The surface covered by this nanobody was a largely helical patch on the EIIA component of a cellobiose phosphotransferase system from Lactobacillaceae. It combined a methionine-rich stretch near the N-terminus with a second segment bearing tyrosine and histidines. All structures and binding effects described here were inferred by computation, not observed.

The target sequence was: MVEDERMQVIMGLIMHGGNAKSQAFQAIQLAKVGDFDGAKAAIAQADQSIKAAHDTQTDMLTKEAQGEHAKVDLYMVHAQDHVMNGITFRDLAVEMIAIYQKITDK

The starting nanobody was: QVQLQESGGGLVQPGGSLRLSCAASGFTFSDYIMSWVRQAPGEGREWVSSIYPDGDSTYYADSVKGRFTIARDNVKNTLYLLMDSLKSDDTAVYYCARYDFDSGEFSWGQGTQVTVSS

Backbone model:
């Protein structure tokens, strides 16, 4: 059913965005205690979460091009916000890790 | 203060069944969409199922559709997940979750471990 598919997309995007943010935050915590290998691994996990979000969005865009227009409402907008927050947080976490690396190298 | 407490997890053989429960307090349970989310070791959290306040509108991830059943009791403020035909891929910590679409925030329980192993 179309509503089941829409709920799965909405909840999937929220989860992928949330996972990316959580994994990026963990990377910062690992860098804070000097575990830079662990920090890199956590960022790699965040990148996989972002890819999963992009794969979900690509499926939606493919259906749109085929004439199956997705209904845009506040739930879909909230889901997209989670993805964008995850991406932004991951990018900032990489910069924070670089800062901790410089502090540790001194 | 929102409190969610999961129970009913355990060790089960492939093909087996389990019934998870989640006791909710600190909010008007009957007003909220409730969900089950799971997390396997070393993985991110994965949405499993959601149920609307009316108890009739239910949604499932493709990976569990036909095997799991979500239910709620708005009198007892309890969420359930009936899991049948369990497989090793279902091994995870299962969380009861309230997602507030207005705030974009989840409230989580502590989780209950489900292990499917021979």
């Amino acid at each position: 059913m179309v509503e089941d598919e829409r709920m799965q997309v909405i909840m999937g995007l929220i989860m992928h965005g949330g996972n990316a943010k959580s994994q990026a935050f963990q990377a910062i915590q690992l860098a804070k205690v000097g575990d830079f290998d662990g920090a890199k691994a956590a960022i790699a996990q965040a990148d996989q979460s972002i890819k999963a979000a992009h794969d979900t969005q690509t499926d939606m865009l493919t259906k749109e091009a085929q004439g199956e227009h997705a209904k845009v409402d506040l739930y879909m907008v909230h889901a997209q916000d989670h993805v964008m927050n995850g991406i932004t947080f991951r990018d900032l976490a990489v910069e924070m890790i670089a800062i901790y690396q410089k502090i540790t190298d001194k | 203060q929102v409190q969610l407490q999961e129970s009913g997890g355990g060790l089960v053989q492939p093909g087996g069944s389990l019934r998870l429960s989640c006791a909710a307090s600190g909010f008007t349970f009957s007003d909220y969409i409730m969900s089950w989310v799971r997390q396997a070791p070393g993985e991110g959290r994965e949405w499993v199922s959601s149920i609307y306040p009316d108890g009739d509108s239910t949604y499932y991830a493709d990976s569990v559709k036909g095997r799991f059943t979500i239910a709620r009791d708005n009198v007892k403020n309890t969420l359930y997940l009936l899991m049948d035909s369990l497989k090793s891929d279902d091994t995870a910590v299962y969380y009861c979750a309230r997602y507030d679409f207005d705030s974009g925030e989840f409230s989580w329980g502590q989780g209950t471990q489900v292990t499917v192993s021979s």

Residues are numbered sequentially along each chain, without an antibody numbering scheme. In the starting model, the binder's framework V37 lay on target M15, and its W47 on target M7, Q8 and M11. From CDR2, Y52 and Y59 met target M7, while CDR3 supplied the rings of Y99, F101 and F106. This design was the initial reference, the running best on which each trial was built and against which it was judged.

Trial 1, Y99R+F101Q+G104T, was disfavored by the calculation. Binder Y99 had rested on target I14 and hydrogen-bonded to target H82, binder F101 had met target Y75, and binder G104 had grazed target H78 and H82. The variant could not be placed reliably. Trading rings for flexible polar chains may have cost packing, but no substitution was isolated.

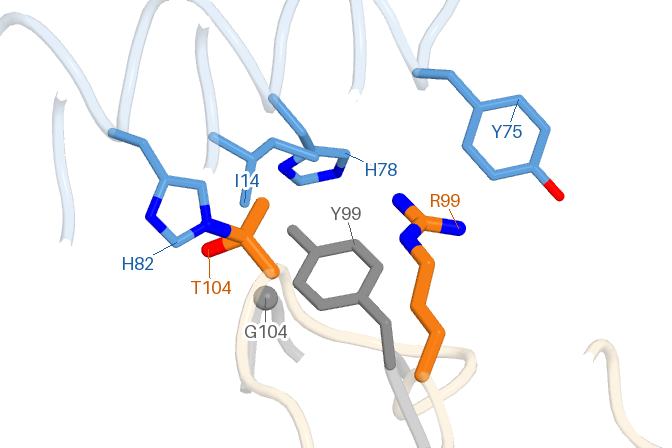
Y99R and G104T are shown near target I14, Y75, H78 and H82, with old side chains gray, new ones orange and target residues blue. These views use one predicted model apiece and draw its polar contacts as dashes; the description keeps to bonds found in a majority of the models.

In trial 2, D102N made essentially no difference. Neither the acid nor its neutral amide kept a contact with the target from this CDR3 position, and the reference stayed.

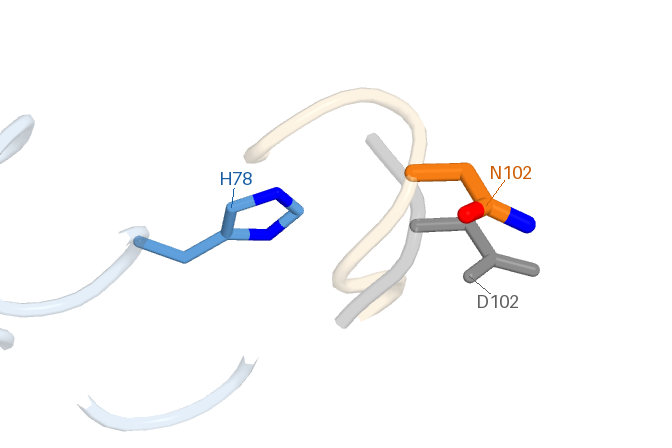
D102N is shown beside target H78.

The calculation disfavored trial 3, Y52L+Y59V+D102Q. Both binder tyrosines had leaned on target M7, with Y59 also reaching target E3 and D4. Smaller side chains might have covered this area less well, though there was no dependable complex to inspect.

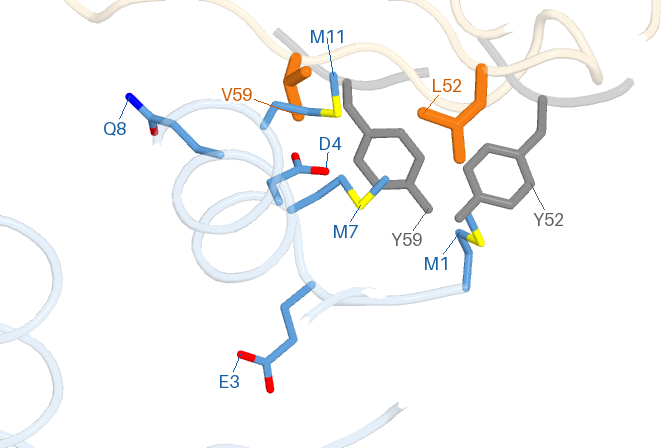
Y59V and Y52L appear with target E3, D4 and M7.

Trial 4, F106Y, was also disfavored. The binder's phenylalanine had sat among target M11, I14 and M15, and with tyrosine the binding mode became uncertain. A hydroxyl is costly to bury without a partner, and this nonpolar patch probably offered none.

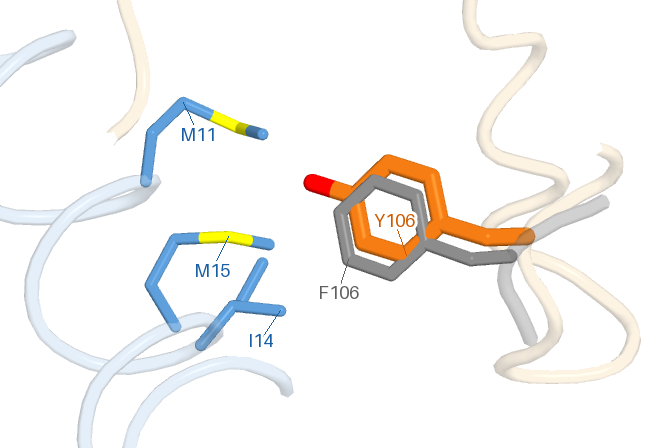
F106Y is shown against target M11, I14 and M15.

Trial 5, S50K+Y52L+Y99L, was strongly disfavored. It removed the rings that met target M7, I14 and H82, and put a long, charged lysine where the binder's serine had made no lasting contact. No trustworthy placement emerged to separate these effects.

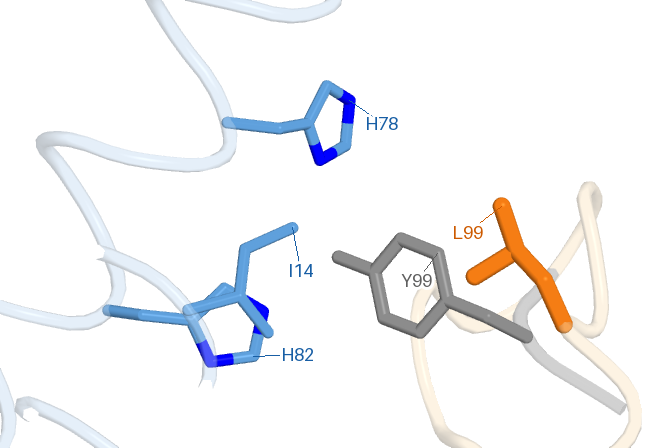
Y99L appears near target I14, H78 and H82, with the variant laid onto the earlier design's pose.

The calculation strongly disfavored trial 6, Y52L+D56S+F106Y, as well. Binder D56 had held no regular contact, whereas the two rings had covered target methionines. The new arrangement was unresolved, although F106Y had already been a liability alone.

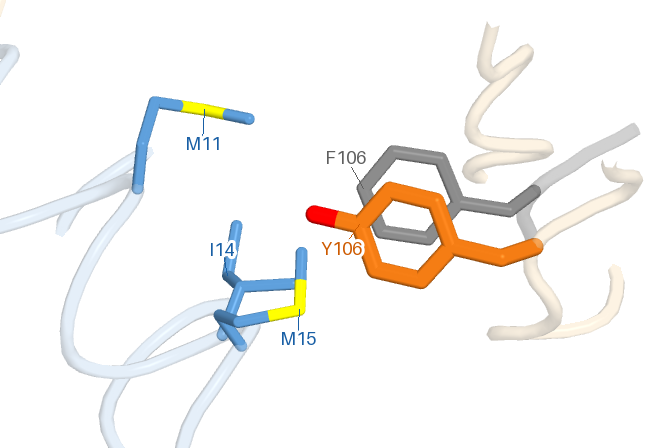
F106Y is drawn with target M11, I14 and M15.

Trial 7, D102P, was neither favored nor disfavored. Like aspartate, proline made no persistent contact. Neighboring binder F101 gained packing on target L74, but the reference was kept.

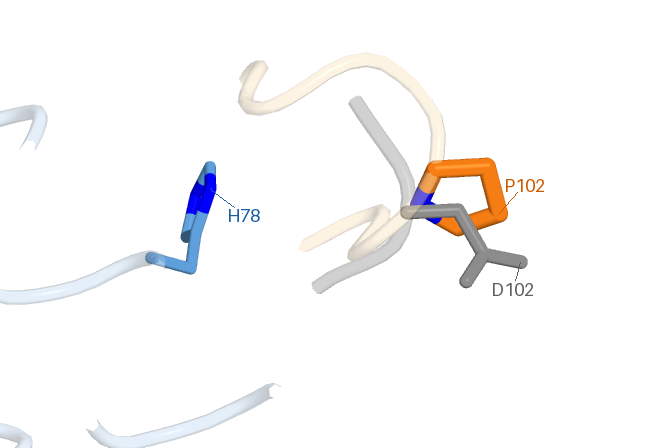
D102P is shown near target H78.

S35I, in trial 8, also came out about level and was not retained. In CDR1, isoleucine packed against target M11, which serine had only brushed, and binder Y52 gained packing and a hydrogen bond with target Y75. Binder Y99 lost its bond to target H82, perhaps offsetting the gains.

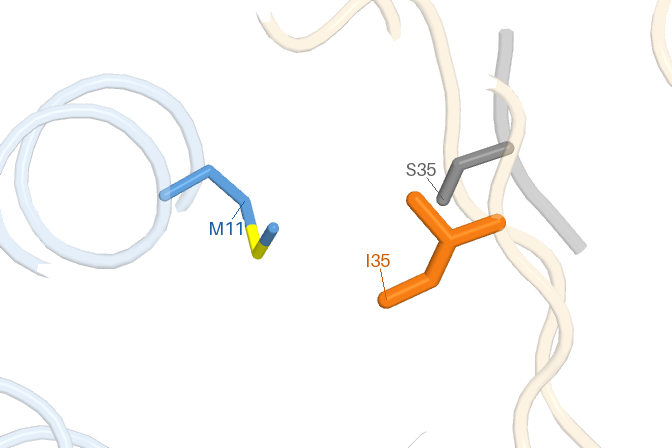
S35I is shown beside target M11.

Trial 9, I33L+F101H+D102P, was favored by the calculation and became the reference. In CDR1, L33 reached target Y75, where isoleucine had made no stable contact. Binder H101 lay against target L74 and Y75, and the backbone at both H101 and P102 hydrogen-bonded to target H78. Binder Y99 gained packing on target Y75 while losing its bond to target H82. Since D102P alone had been neutral, the gain presumably needed one or both of the other substitutions.

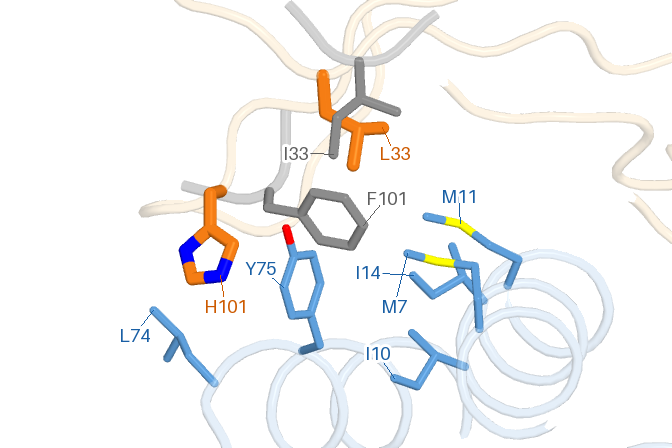
F101H and I33L appear with target M11, L74 and Y75.

In trial 10, L33P was strongly disfavored. The leucine's contact with target Y75 vanished, and proline supplied no replacement. Its short reach and constrained backbone could both have contributed.

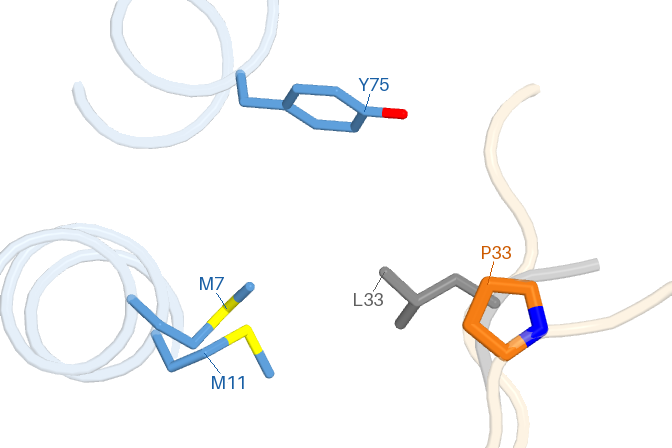
L33P is shown with target M7, M11 and Y75.

The calculation disfavored trial 11, the reversion H101F. Phenylalanine still covered target L74 and Y75, and binder Y99 gained target I14, but the backbone bond from position 101 to target H78 disappeared. The smaller, polar histidine may have let the loop sit better for that bond.

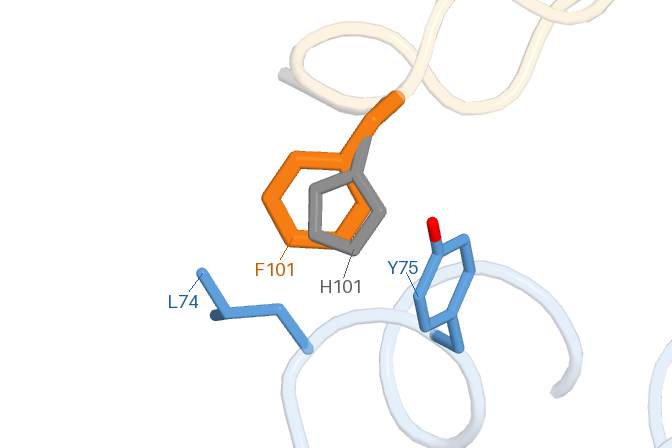
H101F is shown against target L74 and Y75.

Trial 12, Y52L, was favored and carried forward into the reference. Tyrosine had rested on target M7, whereas leucine merely skimmed target Y75. Binder L33 gained target M11, while binder Y59 left target E3 and binder K65 lost a salt bridge to target D4. The contacts did not clearly explain the gain, though less bulk may have let the interface settle. Y52L had appeared in three disfavored combinations on the starting design, a reminder that a group's outcome says little about each member.

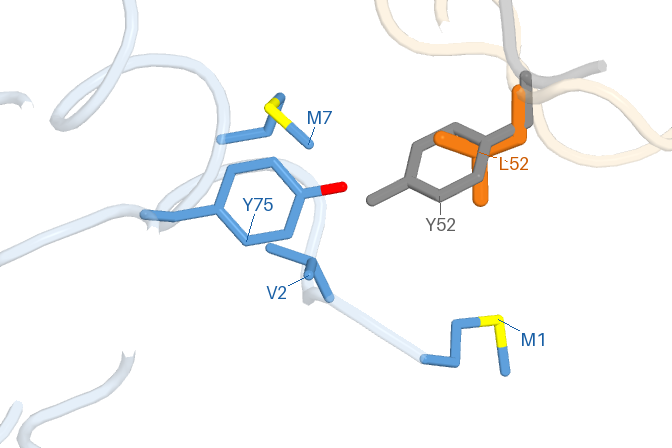
Y52L appears with target M1, V2, M7 and Y75.

F106V, in trial 13, was heavily disfavored by the calculation. Valine gave up the ring's packing on target M11, I14 and M15, making only glancing contact with target I14 and H82. Together with F106Y, this suggested that the site needed both reach and a nonpolar tip.

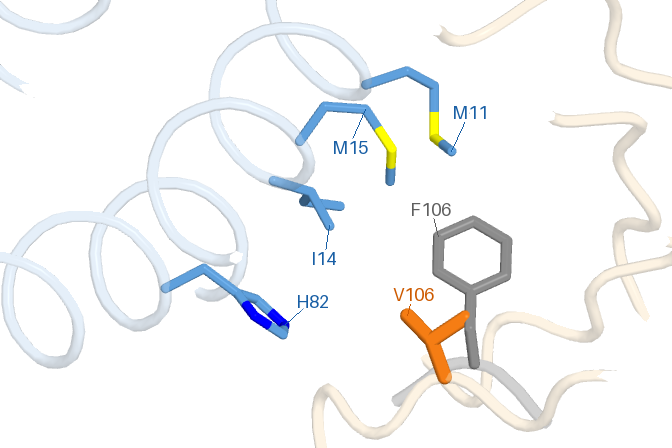
F106V is shown among target M11, I14, M15 and H82.

Trial 14, Y59F+H101T+S103N, was disfavored. Without its hydroxyl, binder position 59 lost a hydrogen bond to the backbone of target V2. Binder T101 kept the backbone bond to target H78 but not the packing on target L74 and Y75. Binder position 103 remained marginal, and G104 lost its backbone bond to target H78. Any of these losses could have mattered.

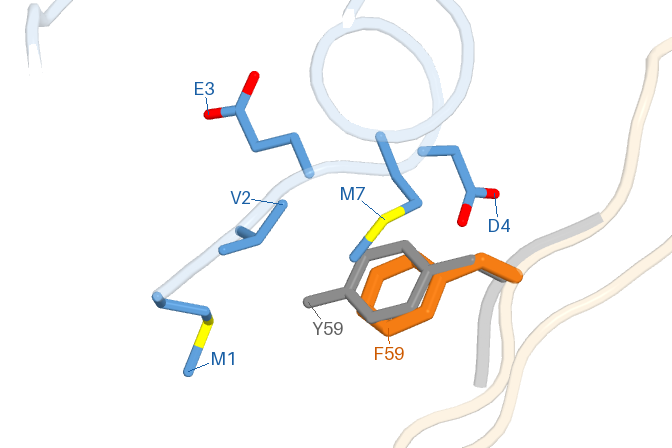
Y59F is shown beside target V2, E3, D4 and M7.

The calculation strongly disfavored trial 15, S50I+H101I+P102Y. Binder I50 turned a faint contact with target M11 into packing, and positions 101 and 102 kept their contacts. Elsewhere, binder L33 lost target M11 and binder Y59 lost target V2. The substituted sites offered little explanation, but added bulk may have displaced other residues.

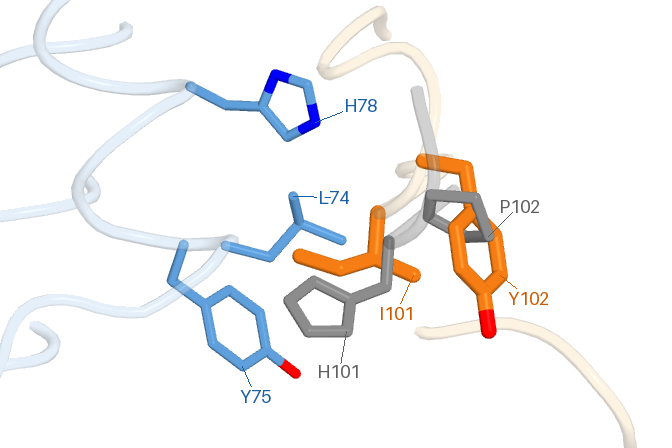
H101I and P102Y appear with target L74, Y75 and H78.

Trial 16, G104P, was strongly disfavored too. The binder's glycine backbone had bonded to target H78 and H82. Proline kept only the latter bond and added packing on target N85, while binder Y59 lost target V2 and D4. Proline lacks an amide hydrogen and glycine's flexibility, either of which this loop may have needed.

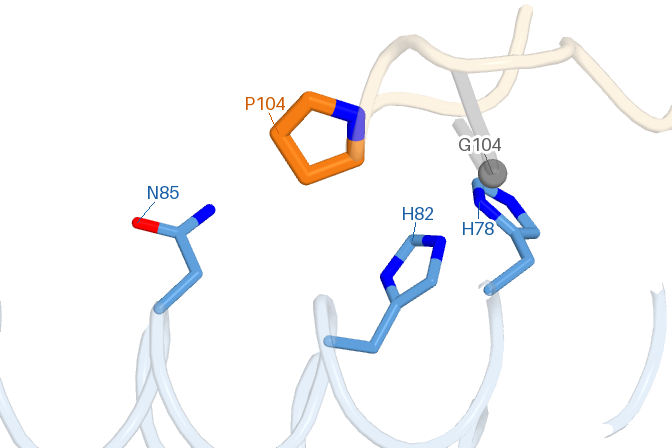
G104P is shown near target H78, H82 and N85, with the old binder laid onto the new pose.

In trial 17, Y59H+H101F+F106W was disfavored by a wide margin. Binder H59 hydrogen-bonded to target D4 instead of V2, and binder F101 lay against target I10, Y75 and H78 without the backbone bond. Binder W106 retained the phenylalanine's partners, but L33 and Y99 both came off target Y75. The larger CDR3 rings may have disturbed that cluster, although tryptophan was not tested alone.

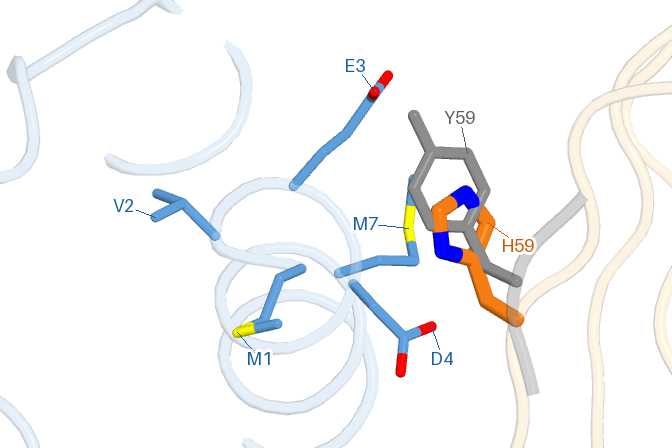
Y59H is drawn with target V2, E3, D4 and M7.

The calculation strongly disfavored trial 18, L33V+H101F+S103T. The binder's shorter V33 lost target M11 and Y75, its F101 touched target H78 without bonding to it, and position 103 stayed peripheral. Binder Y99 regained its bond to target H82, which evidently did not compensate.

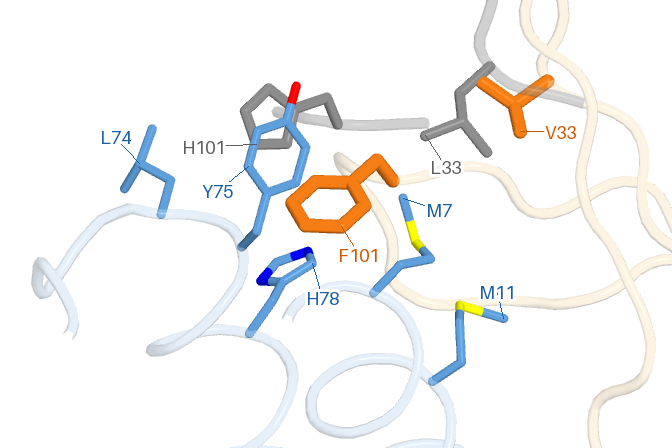
H101F and L33V appear with target M11, L74, Y75 and H78.

Trial 19, Y59R+Y99L+S103D, was strongly disfavored. It replaced the binder tyrosines that had met the target's N-terminus and target Y75, and introduced an acid near target H78. Arginine might have seemed suited to the acidic N-terminus, but no reliable complex was predicted, so the cause stayed open.

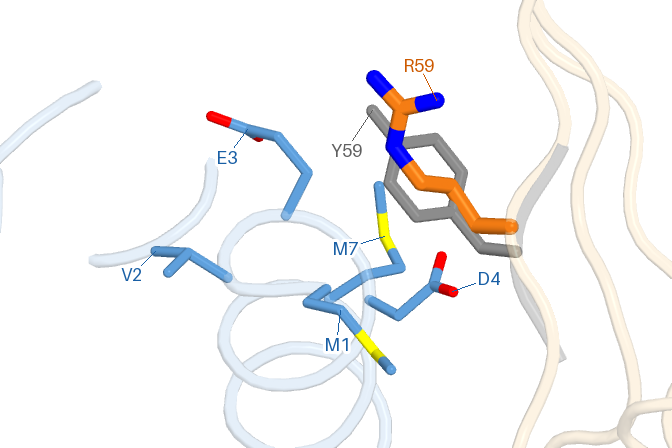
Y59R is shown near target V2, E3, D4 and M7.

The best design overall was the reference from trial 12, carrying I33L+Y52L+F101H+D102P. The calculation favored it strongly over the start, with moderate confidence in the predicted interface.

Its sequence was: QVQLQESGGGLVQPGGSLRLSCAASGFTFSDYLMSWVRQAPGEGREWVSSILPDGDSTYYADSVKGRFTIARDNVKNTLYLLMDSLKSDDTAVYYCARYDHPSGEFSWGQGTQVTVSS

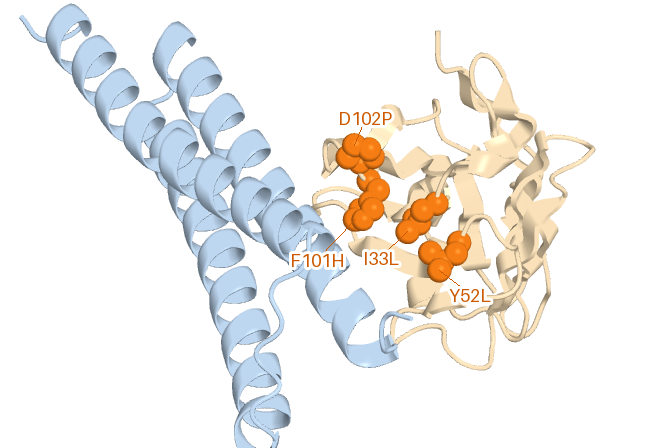
The whole final complex is shown with the target pale blue, the binder pale orange and side chains that differ from the start as orange spheres.

So what did this target want from a binder? The predictions favored nonpolar cover over target M7, M11, I14 and M15, provided by binder F106 and by framework V37, W47 and W108, the latter three never varied. Around target Y75, they favored leucine at binder position 33, which made contact where isoleucine, valine and proline did not, and histidine at 101, with Y99 alongside. Target H78 and H82 were met by the CDR3 backbone, with glycine preferred to proline at 104, while proline at 102 was compatible but neutral alone. In CDR2, leucine was preferred to tyrosine at 52, and Y59 offered a hydroxyl to the target's N-terminal backbone, though positions 59 and 99 were only changed in combinations. The predictions argued against shrinking binder F106 or giving it a hydroxyl, against proline at 33 or 104, and against restoring phenylalanine at 101.